# Designing a minibinder for E285

The target is the bacterial protein E285.

Target sequence: MNGIKALAASLNDLHQQMVLAYTPIVQDIIQSGSQDVQEIEHTLDHLLTCAGHPQGLLLFKSLCRHYYGIDPAAAAQHVHFYREWYEDQESEVRRSG

Starting binder sequence: SREERRRIIEEILETVQRLQRIVPVTAERDRQRGPGPGSEQTARHLAARGEGLAELHRAVEAALA

Structure prediction before any mutation:
Amino acid sequence: MNGIKALAASLNDLHQQMVLAYTPIVQDIIQSGSQDVQEIEHTLDHLLTCAGHPQGLLLFKSLCRHYYGIDPAAAAQHVHFYREWYEDQESEVRRSG
Amino acid sequence: SREERRRIIEEILETVQRLQRIVPVTAERDRQRGPGPGSEQTARHLAARGEGLAELHRAVEAALA
């Protein structure tokens, strides 16, 4: 129990702090139909710091879908940022096989 | 086992280090967009996240020693 569980819990806690802070912000943007590009992109940039966690990724995807209805190219660019941070880091650089 | 434990801890380290690289990129994009509503709150939030990551990084390194 022990050290690994404490480390994993601490990492999860950091992600949960972001999810708690940004859930109402994302909900308000979507429910109000906001087209405030500066706020939306600001929020998407911050959500990347928790998009590796399932709940953070749900928030990120929801806001990307909203933004896609406003500026599809910009929304696709934020999806591209997600892939750069979370999909390319390990398997292609250090394949064991 | 000991090898599996180390592998799990190294995965946590990699995640922490990735997040530590994202935080300054986020801060830079905030600066390029300029100040807006809530800029101070989000800057404090980002700083707190950086501090939490640094603390976790030290705990992970202690676990690998």
């Amino acid at each position: 129990m022990n050290g690994i569980k404490a480390l994993a819990a601490s990492l999860n806690d950091l992600h949960q702090q972001m999810v708690l802070a940004y859930t109402p912000i994302v909900q308000d943007i979507i429910q109000s139909g906001s087209q405030d590009v500066q706020e939306i992109e600001h929020t998407l940039d911050h959500l990347l710091t928790c998009a590796g966690h399932p709940q953070g990724l749900l928030l990120f995807k929801s806001l990307c879908r909203h933004y896609y209805g406003i500026d599809p190219a910009a929304a696709a660019q934020h999806v591209h940022f997600y892939r750069e941070w979370y999909e390319d880091q390990e398997s292609e650089v250090r394949r064991s096989g | 086992s000991r090898e599996e434990r180390r592998r799990i801890i190294e995965e946590i380290l990699e995640t922490v280090q990735r997040l530590q690289r994202i935080v300054p990129v986020t801060a830079e994009r905030d600066r390029q967009r300029g100040p807006g509503p809530g800029s101070e709150q989000t800057a404090r939030h980002l700083a707190a996240r950086g501090e939490g990551l640094a603390e976790l990084h030290r705990a992970v390194e202690a676990a690998l020693a």

Every structure and binding outcome described here is a computational prediction, not a measurement.

## I12L + R18E + L19P + V25L

Does I12L + R18E + L19P + V25L bind better or worse than the starting design?

Prediction: Far worse. In the starting binder, Ile12 rests on target Leu7 and Ala8, while Arg18 and Val25 meet target Trp85. The variant cannot be placed reliably. Proline lacks a backbone NH and may disrupt the binder's first helix, though no substitution is tested alone.

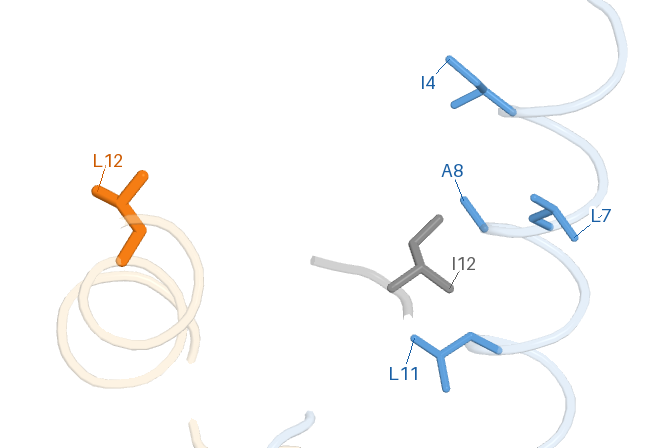
I12L, overlaid on the earlier pose near target Ile4, Leu7, Ala8 and Leu11, with the old side chain gray, the new one orange and target residues blue. The close-ups each come from a single predicted structure, whose polar contacts are dashed; the text goes by what most predictions agree on, which may be fewer bonds.

## R5E + I22L

What is the binding outcome of R5E + I22L?

Prediction: Improved binding. In the binder's first helix, Glu5 touches target Ile4 as arginine did. Binder Leu22 keeps isoleucine's contacts with target Leu48, Thr49 and Trp85 but loses Tyr86. These contacts do not explain the gain. Both substitutions carry forward into the incumbent, the best design so far.

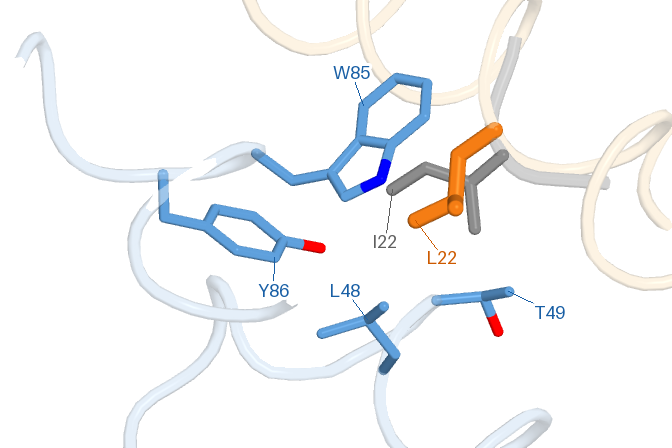
I22L beside target Leu48, Thr49, Trp85 and Tyr86.

## E5A + L19F + D30N + R49L

Does E5A + L19F + D30N + R49L reduce affinity?

Prediction: Yes, it reduces it. Binder Ala5 loses target Ile4, and binder Asn30 keeps a hydrogen bond to target His42 but not His46. Binder Leu49 cannot make arginine's hydrogen bonds to target Leu14 and Thr49. The pose shifts, bringing binder Phe19 and Leu49 against target Trp85, so the cause is hard to assign.

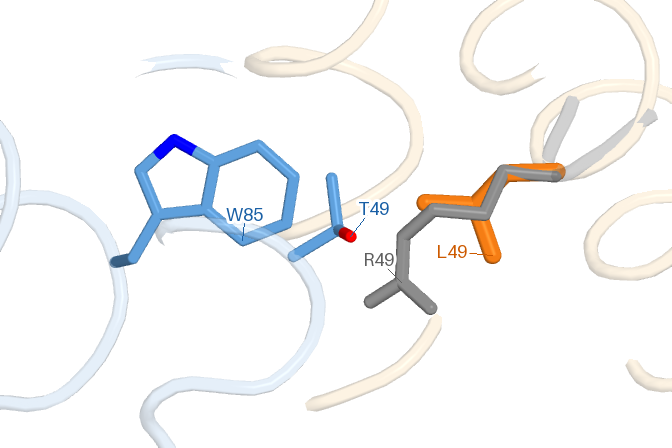
R49L near target Thr49 and Trp85, with the old binder overlaid on the new pose.

## E5A + V25I + R29I + R33Q

How does E5A + V25I + R29I + R33Q look for binding?

Prediction: Very poor, with a large drop. In the incumbent, Glu5 touches target Ile4, Val25 touches target Trp85, and Arg29 and Arg33 form salt bridges with target Asp45. The variant has no dependable placement, plausibly because it removes both positive charges facing that acidic patch.

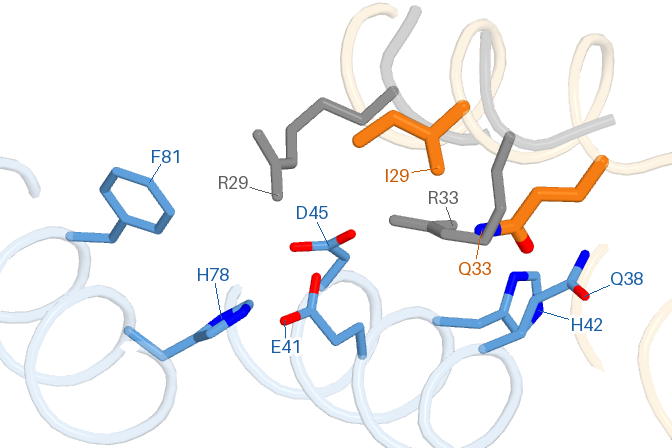
R33Q and R29I near target Gln38, Glu41, His42, Asp45 and Phe81.

## G36V + V60L

Can I order G36V + V60L without worrying about losing binding?

Prediction: Yes, binding should improve greatly. Gly36 in the binder's loop has no lasting contact, whereas valine reaches target Gln38, Glu39 and His42. Binder Leu60 keeps valine's contact with target Leu7. Binder Arg33 also gains a salt bridge to target Glu41, and binder Glu5 a hydrogen bond to the backbone of target Met1. Added nonpolar surface may help, though the credit cannot be divided. This becomes the incumbent.

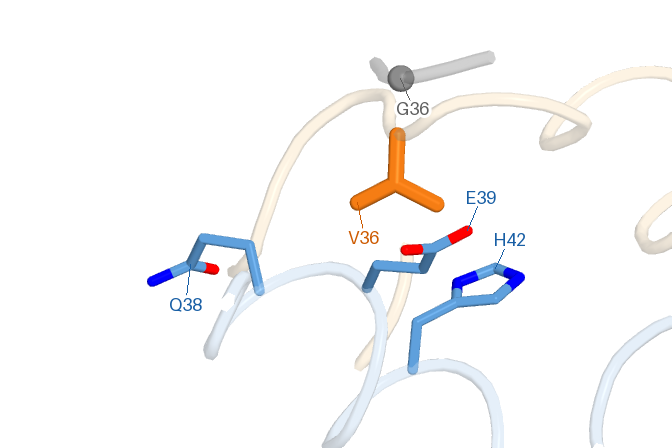
G36V beside target Gln38, Glu39 and His42.

## D30V + L46I

Does D30V + L46I bind better or worse than the incumbent?

Prediction: Far worse. Binder Asp30 hydrogen-bonds to target His42 and His46, and Leu46, in the binder's second helix, leans on the latter. The variant finds no trustworthy binding position. Valine cannot form those bonds, and both new residues are β-branched, which may suit the helices less well.

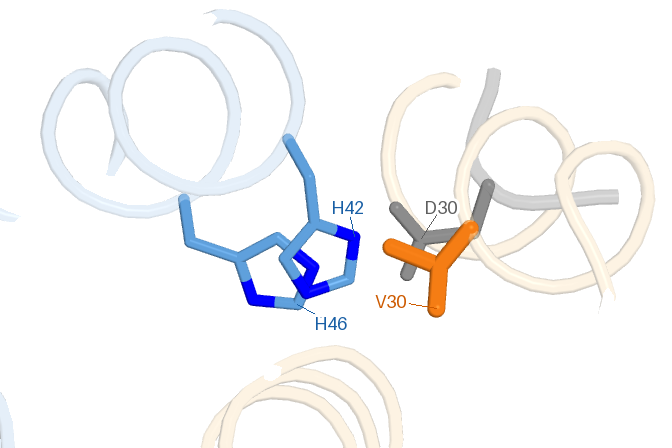
D30V, overlaid on the earlier pose near target His42 and His46.

## E5D + S39D

What happens to binding with E5D + S39D?

Prediction: Impaired binding. Binder Asp5 still touches target Ile4 but, perhaps being too short, loses the hydrogen bond to Met1. Binder Asp39 only grazes target His42, as serine did. The salt bridge from binder Arg33 to target Glu41 also disappears; extra negative charge near this acidic region may be unwelcome.

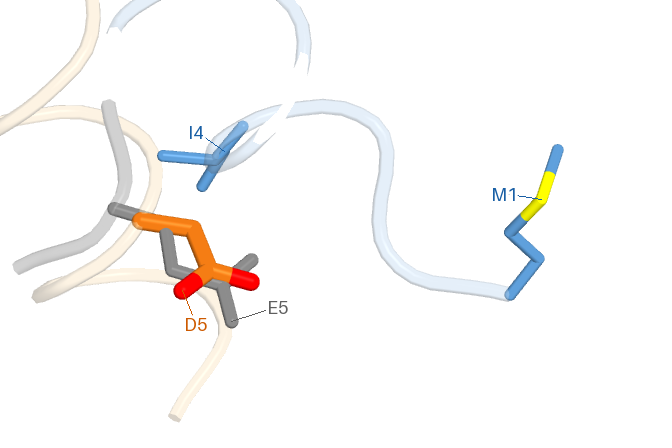
E5D beside target Met1 and Ile4.

## V16I + A59V

Does V16I + A59V weaken binding?

Prediction: Yes, it weakens it. Binder Ile16 loses valine's faint contact with target Leu11. Binder Val59 meets target Leu7 more fully than alanine did, but binder Leu56 loses that same partner. The added bulk may merely displace an existing contact.

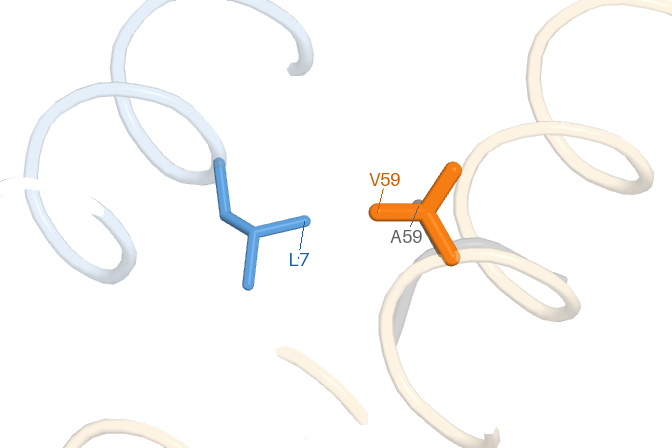
A59V beside target Leu7.

## L22M + L46A

How does binding look with L22M + L46A?

Prediction: Very poor, deteriorating sharply. Binder Met22 keeps leucine's partners and adds target Tyr86, but binder Ala46 no longer reaches target His46. The salt bridge to target Glu41 goes too. Lost cover over the histidine is a plausible cause, though methionine may contribute.

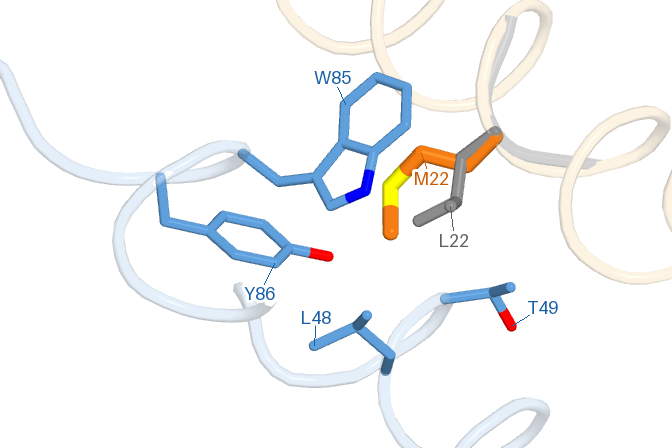
L22M among target Leu48, Thr49, Trp85 and Tyr86.

## R29Y + D30E

Can I order R29Y + D30E and expect to keep binding?

Prediction: No, binding likely drops steeply. Binder Tyr29 touches target Asp45 but loses arginine's salt bridge and its contact with target Phe81. Binder Glu30 hydrogen-bonds to target His46 but no longer to His42. Both charge and side-chain length seem to matter here.

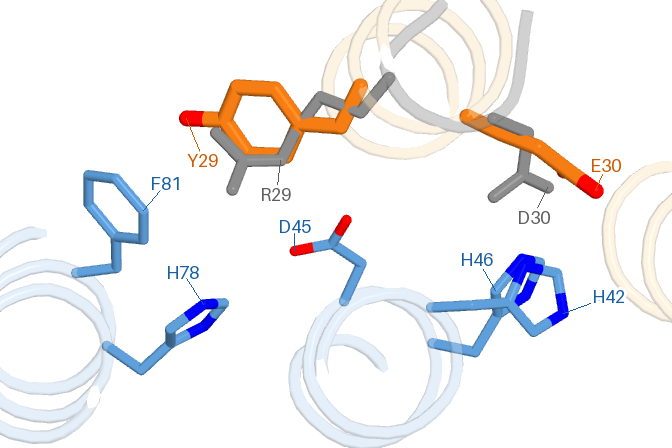
D30E and R29Y near target His42, Asp45, His46 and Phe81.

## R18W + T26Y + T42H + A63W

Is R18W + T26Y + T42H + A63W better or worse than the incumbent?

Prediction: Far worse. Binder Trp18 lies against target Trp85 and Tyr86 without arginine's hydrogen bonds. Binder Tyr26 trades target His46 for Thr49, and binder His42 loses threonine's hold on target Tyr22 and His42. Binder Trp63 gains contact with target Ile4 and Leu7, apparently too little to compensate.

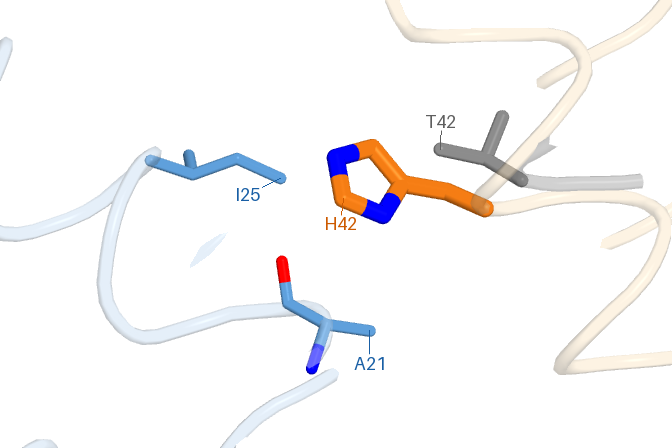
T42H near target Ala21 and Ile25, with the old binder overlaid on the new pose.

## R33K + H45Q

What is the outcome of R33K + H45Q?

Prediction: Essentially unchanged binding. Binder Lys33 keeps the salt bridges to target Glu41 and Asp45 but drops arginine's contacts with Gln38 and His42. Binder Gln45 only brushes target Ala21, where histidine sat more closely. Positive charge seems the main need at binder position 33. The incumbent stays.

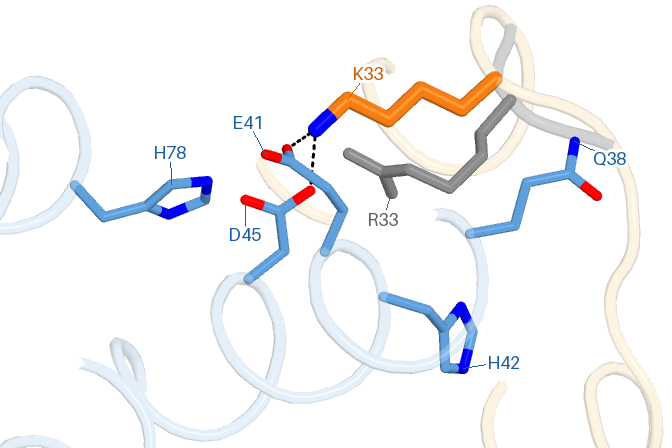
R33K near target Gln38, Glu41, His42 and Asp45.

## R18F + S39R

Does R18F + S39R lower affinity?

Prediction: Yes, it lowers it. Binder Phe18 touches target Trp85 and Tyr86 but cannot reproduce arginine's hydrogen bonds to target Gln89 and the Trp85 backbone. Binder Arg39 loses serine's marginal contact with target His42. As with tryptophan, a ring seems a poor replacement for binder Arg18.

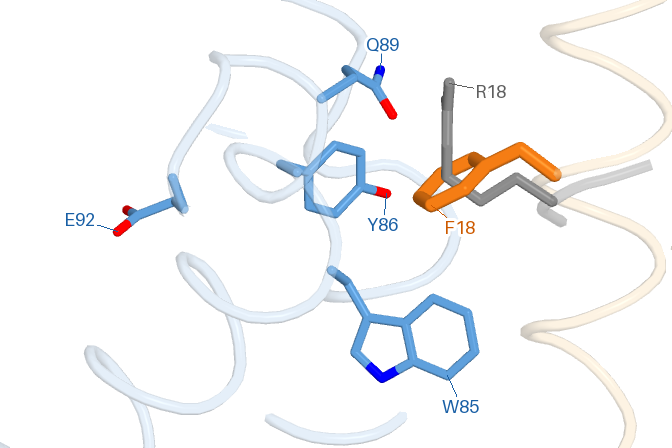
R18F near target Trp85, Tyr86, Gln89 and Glu92.

## R29N + T42W

How does R29N + T42W look?

Prediction: Poor; binding deteriorates. Neutral binder Asn29 loses the salt bridge to target Asp45. Binder Trp42 spreads across target Ala21, Tyr22, Ile25 and His42, but that histidine loses its hydrogen bonds from binder positions 30 and 42. Broader packing apparently does not repay the polar losses.

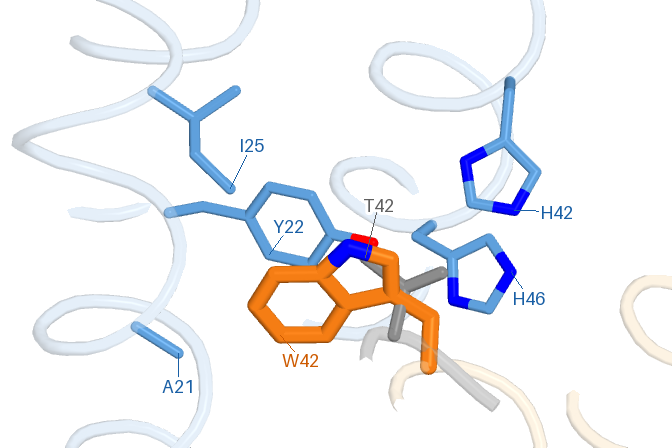
T42W among target Ala21, Tyr22, Ile25, His42 and His46.

## T15R + L19Y + R21Y + L56E

Can I order T15R + L19Y + R21Y + L56E without risking binding?

Prediction: No, expect a large drop. Binder Arg15 loosens threonine's contact with target Leu11, and binder Glu56 gives up target Leu7 and Leu11 for a hydrogen bond to Ser10. Binder Tyr19 gains contact with target Leu11, Leu14 and Thr49, while binder Tyr21 loses arginine's salt bridge to target Glu92. The pose shifts, perhaps because charges now face a nonpolar strip.

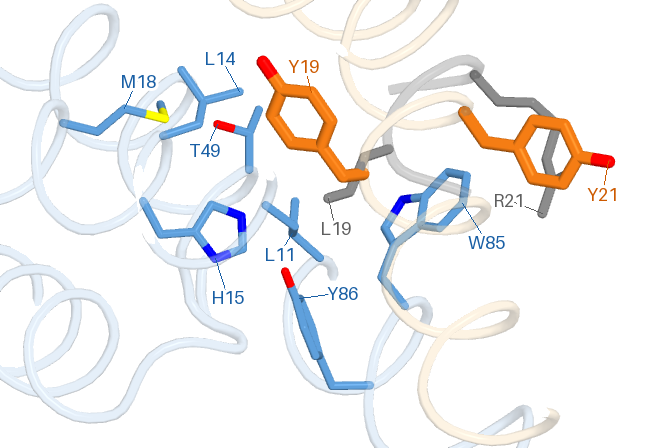
L19Y and R21Y near target Leu11, Leu14, Thr49, Trp85 and Tyr86.

## V16F + L19Q + T26V + L53F

Does V16F + L19Q + T26V + L53F bind better or worse?

Prediction: Far worse. Binder Phe16 has no lasting contact, and binder Gln19 hydrogen-bonds to the backbone of target Thr49. Binder Val26 adds target Thr49, and binder Phe53 adds target Leu11 and Met18. Meanwhile, binder Ile12 and Thr15 lose target Ala8 and Leu11, respectively. The contacts do not clearly explain so large a drop.

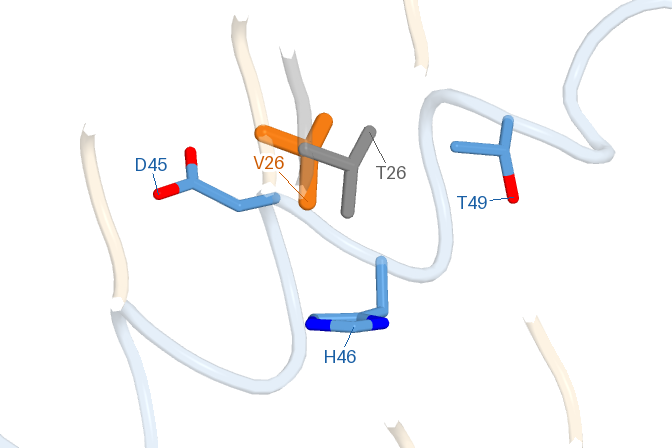
T26V beside target Asp45, His46 and Thr49.

## L22I + P24A + R49F + A62E

What does L22I + P24A + R49F + A62E do to binding?

Prediction: It improves it. Binder Ile22 regains target Tyr86. Binder Phe49 exchanges arginine's hydrogen bonds for packing against target Leu14, Met18 and Thr49, a largely nonpolar surface that plausibly suits a ring. Binder positions 24 and 62 have no lasting target contact, though removing proline may steady the first helix. None is tested alone, and all carry forward.

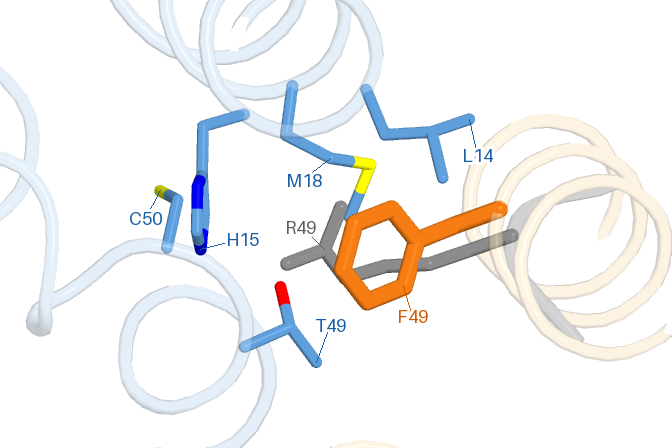
R49F among target Leu14, His15, Met18, Thr49 and Cys50.

## The final design

The best design carries R5E + P24A + G36V + R49F + V60L + A62E, with binder position 22 back to isoleucine. It is predicted to bind far better than the start.

Final binder sequence: SREEERRIIEEILETVQRLQRIVAVTAERDRQRGPVPGSEQTARHLAAFGEGLAELHRALEEALA

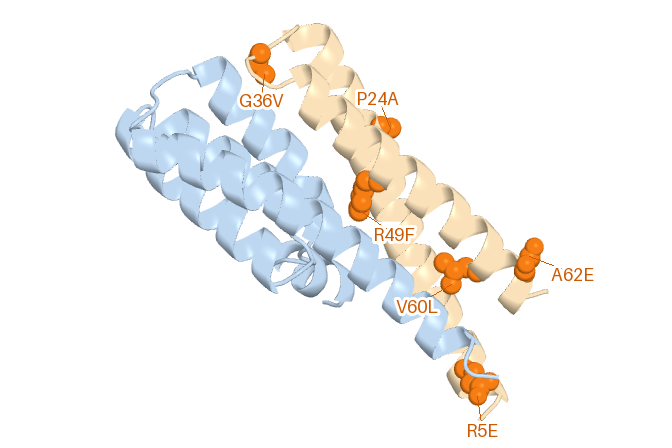
The final complex, with the target pale blue, the binder pale orange and side chains that differ from the start as orange spheres.

## What does E285 want from a binder?

The predictions favor nonpolar cover along target Ile4, Leu7, Ala8, Leu11, Leu14 and Met18, supplied by binder Ile8, Ile9, Ile12, Phe49, Leu53, Leu56 and Leu60. Around target Trp85, they favor isoleucine or leucine at binder position 22, flanked by Arg18, Arg21 and Val25.

Target Glu41 and Asp45 appear to want positive charge, from binder Arg29 and either arginine or lysine at position 33. Target His42 and His46 are best served in these models by binder Asp30 and Thr42 as hydrogen-bond partners, with Thr26, Val36 and Leu46 packed around them.

The predictions argue against losing these polar pairings, introducing helical prolines, placing charge against the nonpolar strip, or adding bulk just to gain contacts. Every variant that replaces binder Arg18, Leu19, Arg29, Asp30 or Leu46 is predicted to bind worse. Because substitutions always come in groups, each single-position preference remains an inference.